# Side-chain swaps in an antibody against a RelE/ParE family toxin

The target is a type II toxin-antitoxin system RelE/ParE family toxin from Burkholderiales.

Target sequence: MSIKPMEGIWEVLLTETAEQDYIDIIRWTVQNFGEHQAKTYSLTLNLALATLEKSPNIIGAKQREELGARIYTLHVVRNGKKGRHIIVFCASERNTIEVLRLLHDSMDFESHL

Starting antibody Fv, numbered sequentially along each chain: VH: QVQLVQSGAEVKKPGSSVKVSCKASGGSISNSYLSWVRQAPGQGLEWMGWIISLLGLTNYAQKFQGRVIITADESSNTAYMELNSLKSEDTAVYYCAKDPQGTTATFLSRYNIYLDIWGQGTMVTVSS VL: DIVLTQTPLSLPVSLGDQASISCRSSQSELDDILYLHLHWYLQKPGQSPKLLIYKISNRASGVPDRFSGSGSGTDFTLKISRVEAEDLGVYFCSQNLMSLQVTFGAGTKLELK

Computed backbone of the complex, before any changes:
């Protein structure tokens, strides 16, 4: 893990863009798969975000210098299987993780950052 | 600062329905969990359900599934709780309450629900 | 479903006493995977409930520092270092399931001897 861990509880904050990504993902899921599946996937996304509260230095987080200095990605995983979305985040000196985007794994991340 | 103001007390007959309103000011109701919680006389708090209208999602306690409908009207910044097929044991004060996630850089996707802002409560009495 | 067991159900005190209220959650397995935290509310006579402590130990705005929350796993405690008259009322703990179903404990009434 290339992120130097800062011990303690991390605060995870979504940027306005990341918040909109979350909204778009869930609304799309409601429309295409119904409320039950959307609530299930919302829980999956929330669990991934909650994992970052423990530490940004978790298994599966990858430094992505090609996307920018101090940019990291974490693939959303549920029951050992990859979900469709990737959390793009950076970590700050004040034990804060700023989630920049929640992008579909098929997207060109550079064009969306 | 967000404030929640609820509709007035109601007296209903068994078998009827009630619809309680919860109007917010000072912030949107759509971007956080808005819950309905009731309290029968002399009893504790009982969660009924929540809505997060920005996501298009509702969730209901098993006990109320099929009898409760929680909705929101974003244009009037008002949430509603409708309880159908009323029984005498539904006599209670009904509260709306909001998660504090309605500010800039907010978490809409929290896995913890804690209710920071509460309405004043609406007494609903069900008697024949 | 979560069961939150509060003890005691009634806690008679004198002003100036230390008070301690316990809440036990049936949700132990979820704690190993998620940071599902416990919250505390105070309901004073004739008033709506008010958030007192969120996420185990964080005081809500305006809550005096004589209130502290602690705990982990399934066992949580609210302490009041010196009870004042304005602290009298019913204390409820609350937690949610991973499905975002919410539960309250039965309440602990803090009252004068």
């Amino acid at each position: 893990m290339s992120i130097k861990p800062m011990e303690g509880i991390w605060e995870v904050l979504l940027t306005e863009t990341a918040e909109q990504d979350y909204i778009d993902i869930i609304r799309w899921t409601v429309q295409n798969f119904g409320e039950h599946q959307a609530k299930t996937y919302s829980l999956t996304l929330n669990l991934a975000l909650a994992t970052l509260e423990k530490s940004p230095n978790i298994i599966g987080a990858k430094q992505r210098e090609e996307l920018g200095a101090r940019i990291y990605t974490l693939h959303v995983v549920r029951n050992g299987k990859k979900g469709r979305h990737i959390i793009v985040f950076c970590a700050s000196e004040r034990n804060t993780i700023e989630v920049l985007r929640l992008l579909h794994d098929s997207m060109d991340f550079e064009s969306h950052l | 600062q967000v404030q929640l103001v609820q509709s007035g007390a109601e007296v209903k007959k068994p078998g009827s329905s009630v619809k309680v309103s919860c109007k917010a000011s000072g912030g949107s109701i759509s971007n956080s969990y808005l819950s309905w919680v009731r309290q029968a006389p002399g009893q504790g708090l009982e969660w009924m359900g929540w809505i997060i209208s920005l996501l298009g999602l509702t969730n209901y306690a098993q006990k109320f599934q099929g009898r409760v409908i929680i909705t929101a009207d974003e244009s009037s910044n008002t949430a509603y709780m409708e309880l159908n097929s009323l029984k005498s044991e539904d006599t209670a004060v009904y509260y709306c309450a909001k998660d504090p996630q309605g500010t800039t850089a907010t978490f809409l996707s929290r896995y913890n629900i804690y209710l920071d802002i509460w309405g004043q409560g609406t007494m609903v009495t069900v008697s024949s | 479903d979560i069961v939150l067991t509060q003890t005691p159900l009634s806690l008679p005190v004198s002003l100036g006493d230390q008070a301690s209220i316990s809440c036990r959650s049936s949700q132990s397995e979820l704690d190993d995977i998620l940071y599902l935290h416990l919250h505390w509310y105070l309901q004073k006579p004739g008033q709506s409930p008010k958030l007192l402590i969120y996420k185990i130990s964080n005081r809500a705005s305006g809550v005096p520092d004589r209130f502290s929350g602690s705990g982990s796993g399934t066992d949580f405690t609210l302490k009041i270092s010196r009870v004042e008259a304005e602290d009298l009322g019913v204390y409820f703990c609350s937690q949610n399931l991973m499905s975002l179903q919410v539960t309250f404990g039965a309440g602990t009434k803090l009252e004068l001897k």

Every structure and outcome we discuss is computed, and none is measured.

## Trial 1: heavy-chain L57Y, light-chain I33V

The starting antibody is our template. Its heavy-chain Leu57 rests against target Ile26 and Lys39, while light-chain Ile33 grazes target Lys54. With both swaps, predicted affinity is far lower. The antibody cannot be placed reliably, so we have no new contacts to inspect. Perhaps tyrosine is too bulky for the leucine's site.

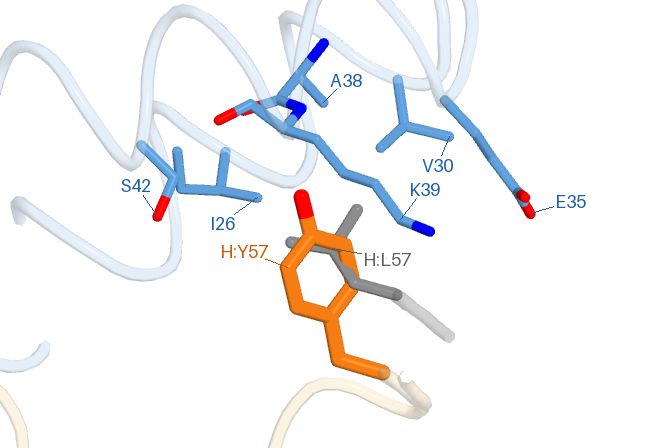
Heavy-chain L57Y near target Ile26, Ala38 and Lys39, with the old side chain gray, the new one orange and target residues blue. Each close-up shows one of several predicted models, with close polar atoms joined by dashes; some don't hold up in repeat predictions, and the text doesn't count them.

## Trial 2: heavy-chain L57D, T58Q, Y111D

Beside Leu57 and its Ile26 contact, Thr58 hydrogen-bonds to target Glu35 and Lys39. Tyr111 lies on target Ala50 and hydrogen-bonds to Glu53. This variant is a far poorer predicted binder. Again no trustworthy complex emerges. Burying aspartates where a leucine and an aromatic ring sat is probably costly.

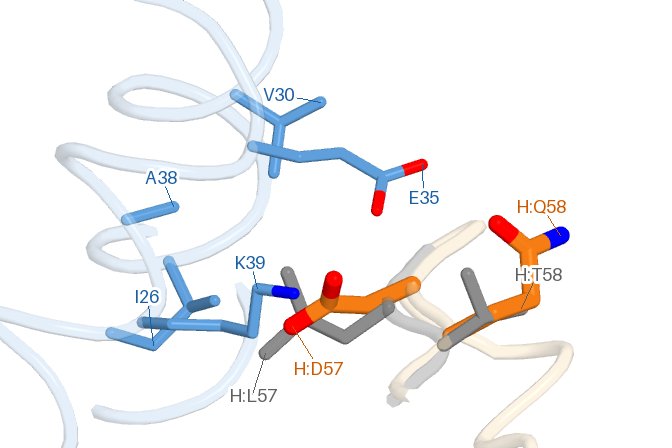
Heavy-chain L57D and T58Q, overlaid on the template's pose near target Ile26, Glu35 and Lys39.

## Trial 3: heavy-chain Q101Y, light-chain M98L

Gln101, in CDR-H3, has no stable partner, and Met98, in CDR-L3, lies against target Leu43 and Leu47. The pair is predicted to bind far more tightly and becomes the template. Tyr101 now leans on target Glu19 and hydrogen-bonds to it, while Leu98 keeps the Leu47 contact. The antibody also shifts, bringing heavy-chain Tyr111 onto target Asn46. Either swap, or both, could account for the gain.

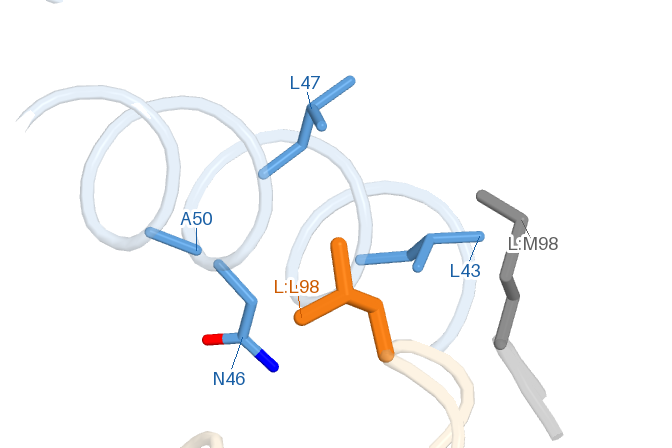
Light-chain M98L among target Leu43, Asn46, Leu47 and Ala50.

## Trial 4: heavy-chain N31F, T106I, light-chain D31T

Heavy-chain Asn31 brushes target Glu19 and Ile23, and heavy-chain Thr106 sits on target Leu13. Light-chain Asp31 makes a backbone hydrogen bond to target Lys54. The calculation strongly disfavors these swaps. Phe31 finds no lasting partner, Ile106 only grazes Glu19, and Thr31 only grazes Lys54. Heavy-chain Tyr101 also loses Glu19, so the cost may be spread over several broken contacts.

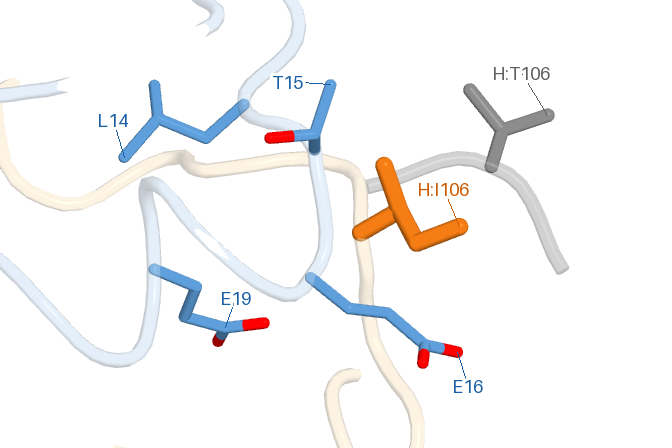
Heavy-chain T106I near target Leu14, Glu16 and Glu19, with the template overlaid on the variant's pose.

## Trial 5: heavy-chain L54I, T106R

Leu54, in CDR-H2, touches target Ile23, and Thr106 touches target Leu13. Predicted affinity is about the same, and the template stays. Ile54 keeps Ile23 and adds a backbone hydrogen bond to target Arg27, while Arg106 forms a salt bridge with target Glu16. That bridge may merely offset the loss of Leu13.

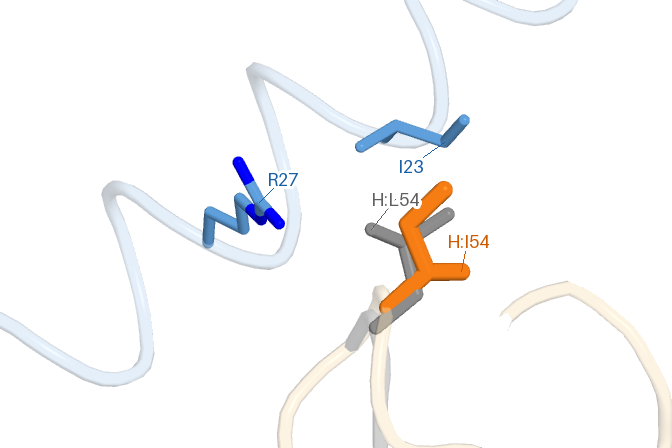
Heavy-chain L54I beside target Ile23 and Arg27.

## Trial 6: heavy-chain A105R, T106R, L108I

Of these CDR-H3 residues, only Thr106 has a steady partner, target Leu13. The variant is level with the template by the score. Neither arginine settles on the target, and Ile108 just reaches Leu13. Heavy-chain Phe107 gains a backbone hydrogen bond with target Leu14, and light-chain Leu34 meets target Lys54, apparently without net benefit.

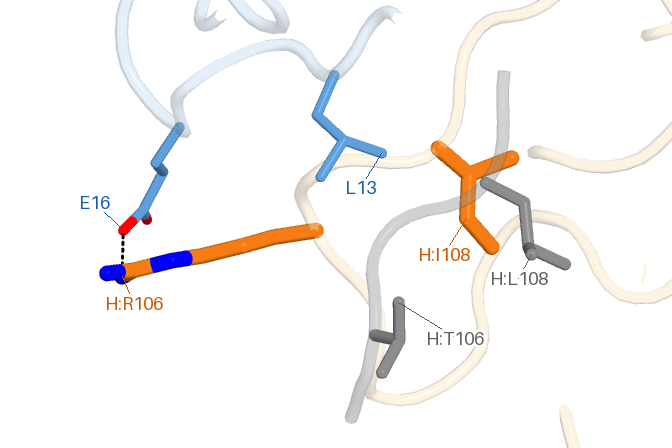
Heavy-chain T106R and L108I near target Leu13 and Glu16, with the template overlaid on the variant's pose.

## Trial 7: heavy-chain L57R, light-chain D31E, Y35F

Heavy-chain Leu57 nestles among target Ile26, Ala38 and Lys39. In CDR-L1, Asp31 bonds to target Lys54 and Tyr35 touches target Ile9. The result is predicted to bind far more weakly, with no reliable placement. Notice that tyrosine, aspartate and arginine at position 57 all share this result. That suggests leucine fits particularly well, although other swaps accompany each one.

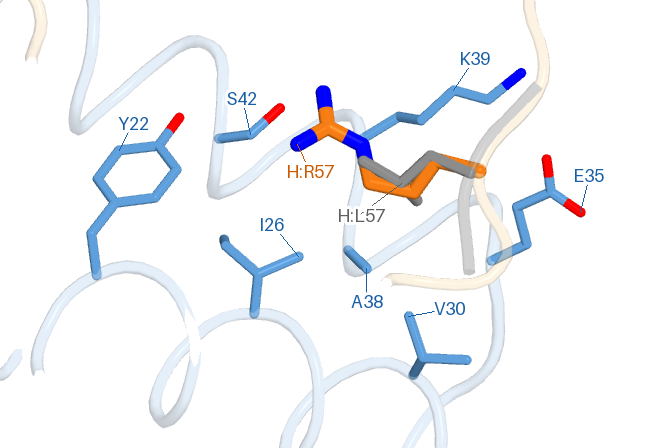
Heavy-chain L57R, overlaid on the template's pose near target Ile26, Ala38 and Lys39.

## Trial 8: heavy-chain N31A, F107Y

Asn31 skims target Glu19 and Ile23, while Phe107 lies against target Leu14 and Glu19. The calculation favors neither variant nor template. Neither new residue holds a steady contact. Possibly in compensation, heavy-chain Arg110 settles against Glu19 and light-chain Lys55 forms a salt bridge with target Glu11.

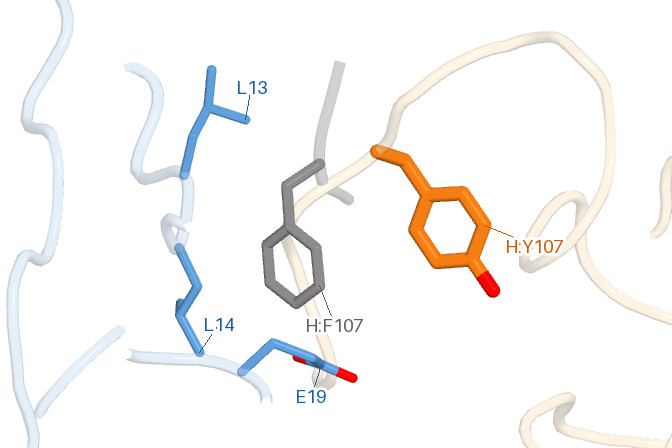
Heavy-chain F107Y near target Leu13, Leu14 and Glu19.

## Trial 9: heavy-chain T58I, light-chain D32Y, N58Q

Heavy-chain Thr58 has backbone hydrogen bonds to target Glu35 and Lys39, plus a side-chain bond to Glu35. Light-chain Asp32 brushes target Lys54, and light-chain Asn58 has no regular partner. The variant is far inferior by the score. Ile58 preserves the backbone bonds but has no hydroxyl to offer Glu35, and neither new light-chain residue engages the target. The missing hydroxyl is a plausible cause, though it is not tested alone.

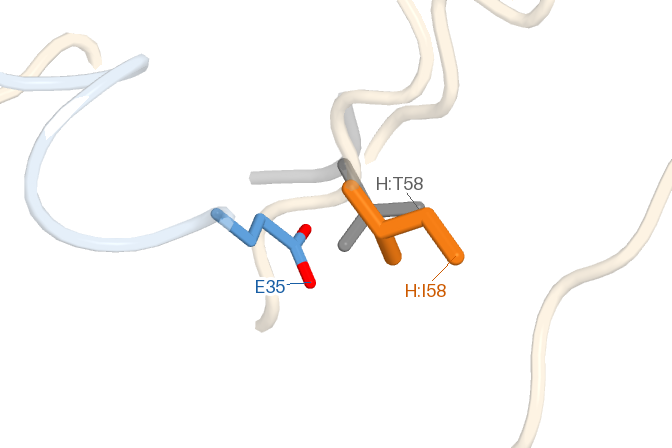
Heavy-chain T58I beside target Glu35.

## Trial 10: heavy-chain L54I, Y111I

Leu54 sits on target Ile23. Tyr111 spans target Asn46, Leu49, Ala50 and Glu53, hydrogen-bonding to the last. We get a comparable predicted binder. Ile111 retains only Asn46, but Ile54 again bonds to target Arg27, and heavy-chain Leu108 moves onto Glu53. These additions may make up for the missing ring.

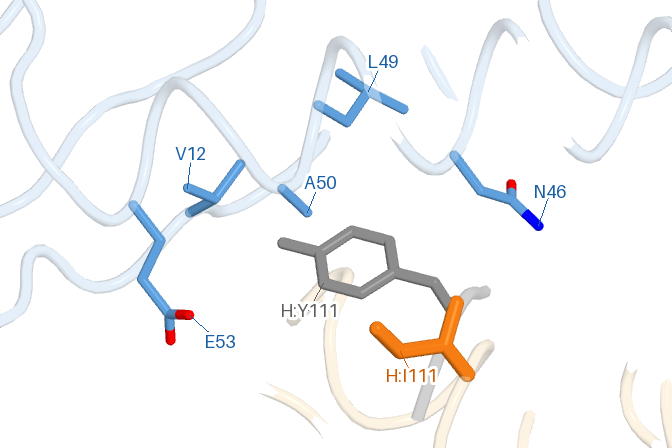
Heavy-chain Y111I near target Asn46, Leu49, Ala50 and Glu53.

## Trial 11: heavy-chain G56R, N59E

In CDR-H2, Gly56 lightly touches target Val30 and Glu35, and Asn59 just reaches target Lys39. Predicted affinity is essentially unchanged. Glu59 forms a salt bridge with Lys39, but Arg56 puts positive charge near target Arg27, so attraction and repulsion may cancel. Light-chain Tyr35 also picks up target Lys54.

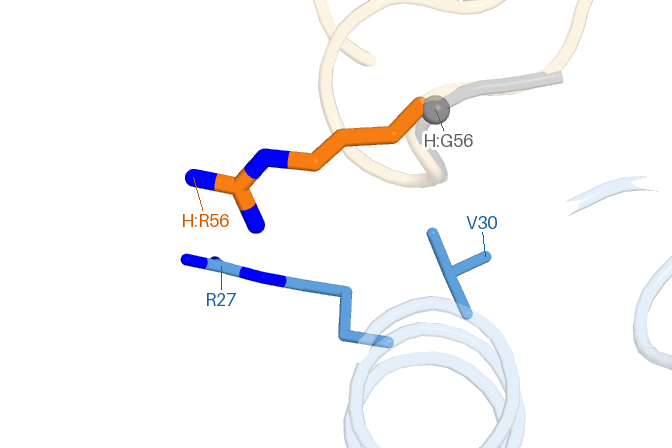
Heavy-chain G56R near target Arg27 and Val30.

## Trial 12: heavy-chain N31R, L54I, T106R

Our template is still that of trial 3. Asn31, in CDR-H1, grazes target Glu19 and Ile23, Leu54 rests on Ile23, and Thr106 on target Leu13. This combination is a better predicted binder and becomes the template. Arg31 hydrogen-bonds to target Gln20, Ile54 adds its backbone bond to target Arg27, and Arg106 lies along Leu13 while forming a salt bridge with target Glu98.

Compare trial 5, which lacks only N31R and makes no headway. In this background, N31R makes the difference, perhaps because the longer side chain can reach Gln20. Arg106 changes partners too, so the swaps may cooperate.

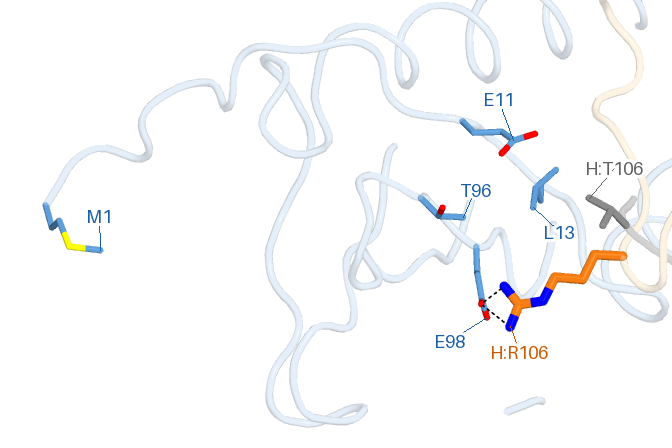
Heavy-chain T106R near target Glu11, Leu13 and Glu98.

## Trial 13: heavy-chain L55V, light-chain S99N

Heavy-chain Leu55 covers target Tyr22, Ile23 and Ile26, and light-chain Ser99 hydrogen-bonds to target Asn46. The variant is predicted to bind about as tightly. Val55 trades Tyr22 for target Arg27, Asn99 has no steady partner, and heavy-chain Leu57 loses Ile26. The contacts do not explain why these losses are tolerated.

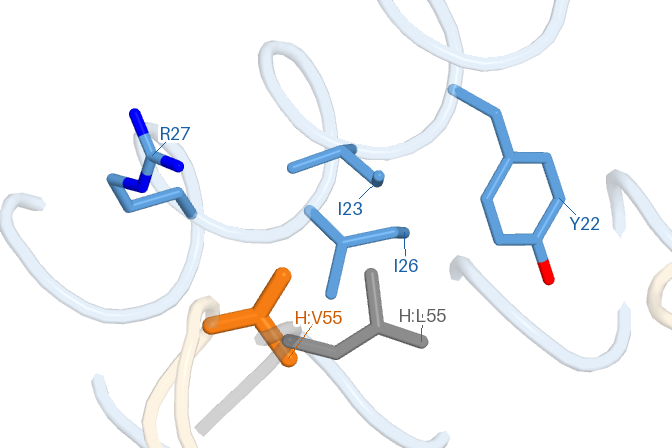
Heavy-chain L55V against target Tyr22, Ile23, Ile26 and Arg27.

## Trial 14: heavy-chain L55Y, S109L, Y111R

Leu55 occupies the same hydrophobic patch, Ser109 skims target Val12 and Leu14, and Tyr111 stretches from target Asn46 to Glu53. Predicted affinity is much lower. Yet the new contacts look reasonable: Tyr55 keeps the patch, Leu109 meets target Leu49 and Ala50 with a backbone bond to Val12, and Arg111 pairs with Glu53. The damage may lie elsewhere, as heavy-chain Arg110 leaves target Tyr22, and light-chain Leu98 and Ser99 both lose Asn46.

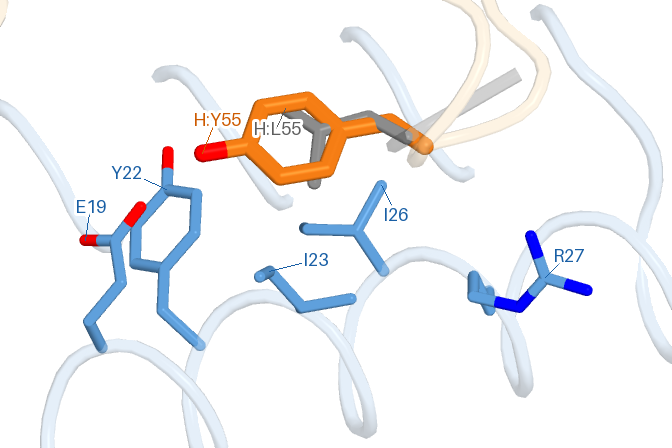
Heavy-chain L55Y near target Tyr22, Ile23 and Ile26.

## Trial 15: heavy-chain T104Q, L108I

In CDR-H3, Thr104 has no consistent partner, and Leu108 only brushes target Glu11 and Leu13. By the score, little changes. Neither replacement makes a lasting contact, which suggests that these side chains contribute little here.

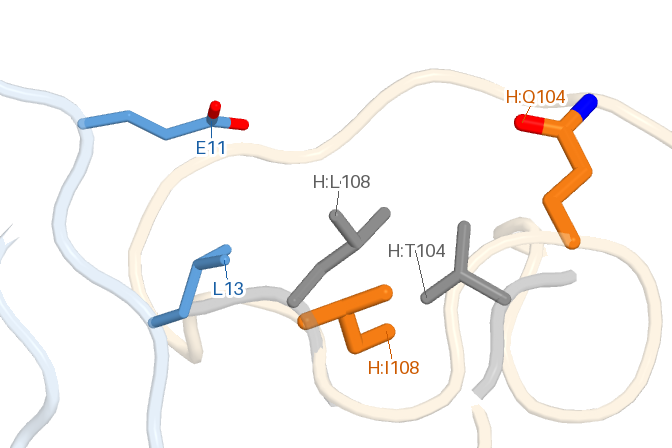
Heavy-chain L108I and T104Q near target Glu11 and Leu13.

## Trial 16: heavy-chain L55F, T58E, Y111L

Leu55 lies on target Tyr22, Ile23 and Ile26, while the hydroxyls of Thr58 and Tyr111 bond to target Glu35 and Glu53, respectively. The variant is disfavored by the calculation. Phe55 keeps its neighbors, but Glu58 brings negative charge beside Glu35, and Leu111 touches only target Asn46 and Leu47. The antibody shifts, moving heavy-chain Leu57 from Ile26 to target Val30 and breaking the salt bridge between heavy-chain Arg110 and target Glu19. Repulsion and rearrangement may both contribute.

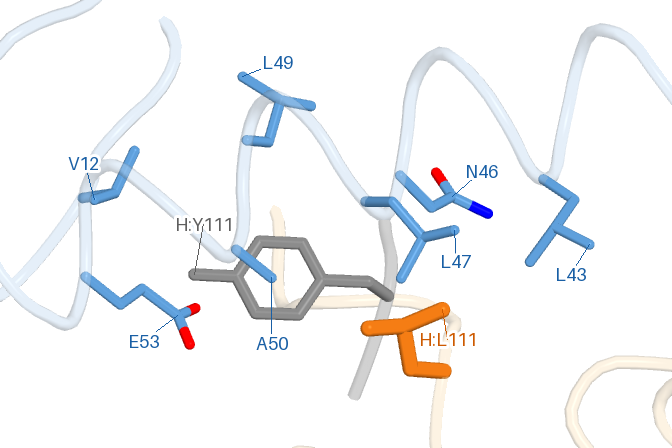
Heavy-chain Y111L near target Asn46, Leu47, Ala50 and Glu53.

## Trial 17: heavy-chain R31L, S53G, L108I

Arg31 hydrogen-bonds to target Gln20, Ser53 grazes target Arg27, and Leu108 grazes target Glu11 and Leu13. This is a poorer predicted binder. Leu31 has no stable partner, Gly53 still grazes Arg27, and Ile108 meets target Glu19. Since L108I appears in neutral variants earlier, suspicion falls on the lost Gln20 bond, although glycine might also loosen CDR-H2.

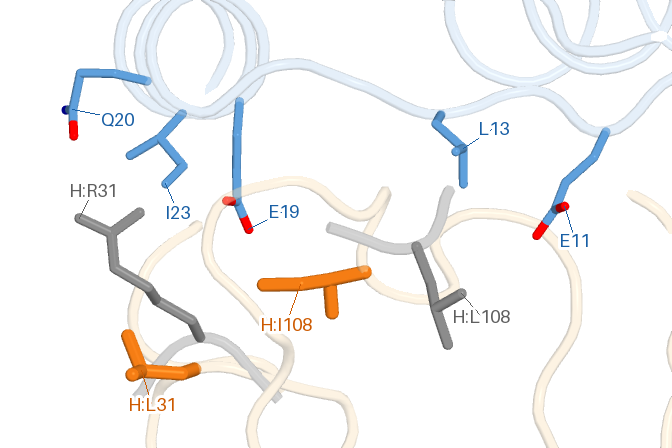
Heavy-chain L108I and R31L near target Leu13, Glu19 and Gln20.

## The design with heavy-chain N31R, L54I, Q101Y, T106R and light-chain M98L

The best design overall is the template from trial 12, a far better predicted binder than the start, with a confidently modelled interface.

Final sequence: VH: QVQLVQSGAEVKKPGSSVKVSCKASGGSISRSYLSWVRQAPGQGLEWMGWIISILGLTNYAQKFQGRVIITADESSNTAYMELNSLKSEDTAVYYCAKDPYGTTARFLSRYNIYLDIWGQGTMVTVSS VL: DIVLTQTPLSLPVSLGDQASISCRSSQSELDDILYLHLHWYLQKPGQSPKLLIYKISNRASGVPDRFSGSGSGTDFTLKISRVEAEDLGVYFCSQNLLSLQVTFGAGTKLELK

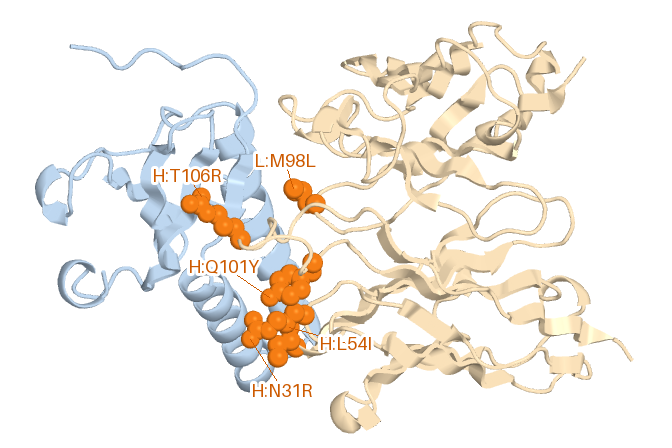
The whole final complex, with the target pale blue, the antibody pale orange and side chains that differ from the start as orange spheres.

So what does this target want? The predictions favor aliphatic side chains at heavy-chain 54, 55 and 57, against target Tyr22, Ile23 and Ile26. Leucine looks especially important at 57, while 55 accepts valine and both variants with a ring there fare worse. Next door, they favor threonine at heavy-chain 58, offering a hydroxyl to target Glu35.

Along target Leu43 to Glu53, the modelled interface rests on light-chain Ile33, Leu98, Ser99 and Leu100 and on heavy-chain Tyr111, though one variant tolerates isoleucine there. Heavy-chain Phe107 covers target Thr15, Glu16 and Glu19, and heavy-chain arginines at 31, 106 and 110 reach target Gln20, Glu98 and Glu19, respectively. Heavy-chain Tyr101 and light-chain Leu98 are favored as a pair, although Tyr101 is not among the final model's main contacts.

The predictions argue against charge or extra bulk at heavy-chain 57, an acid or a hydrophobe at heavy-chain 58, and large hydrophobes at heavy-chain 31, each inferred from combined swaps. They also caution against relying on a new salt bridge, since several appear here with no gain in predicted affinity.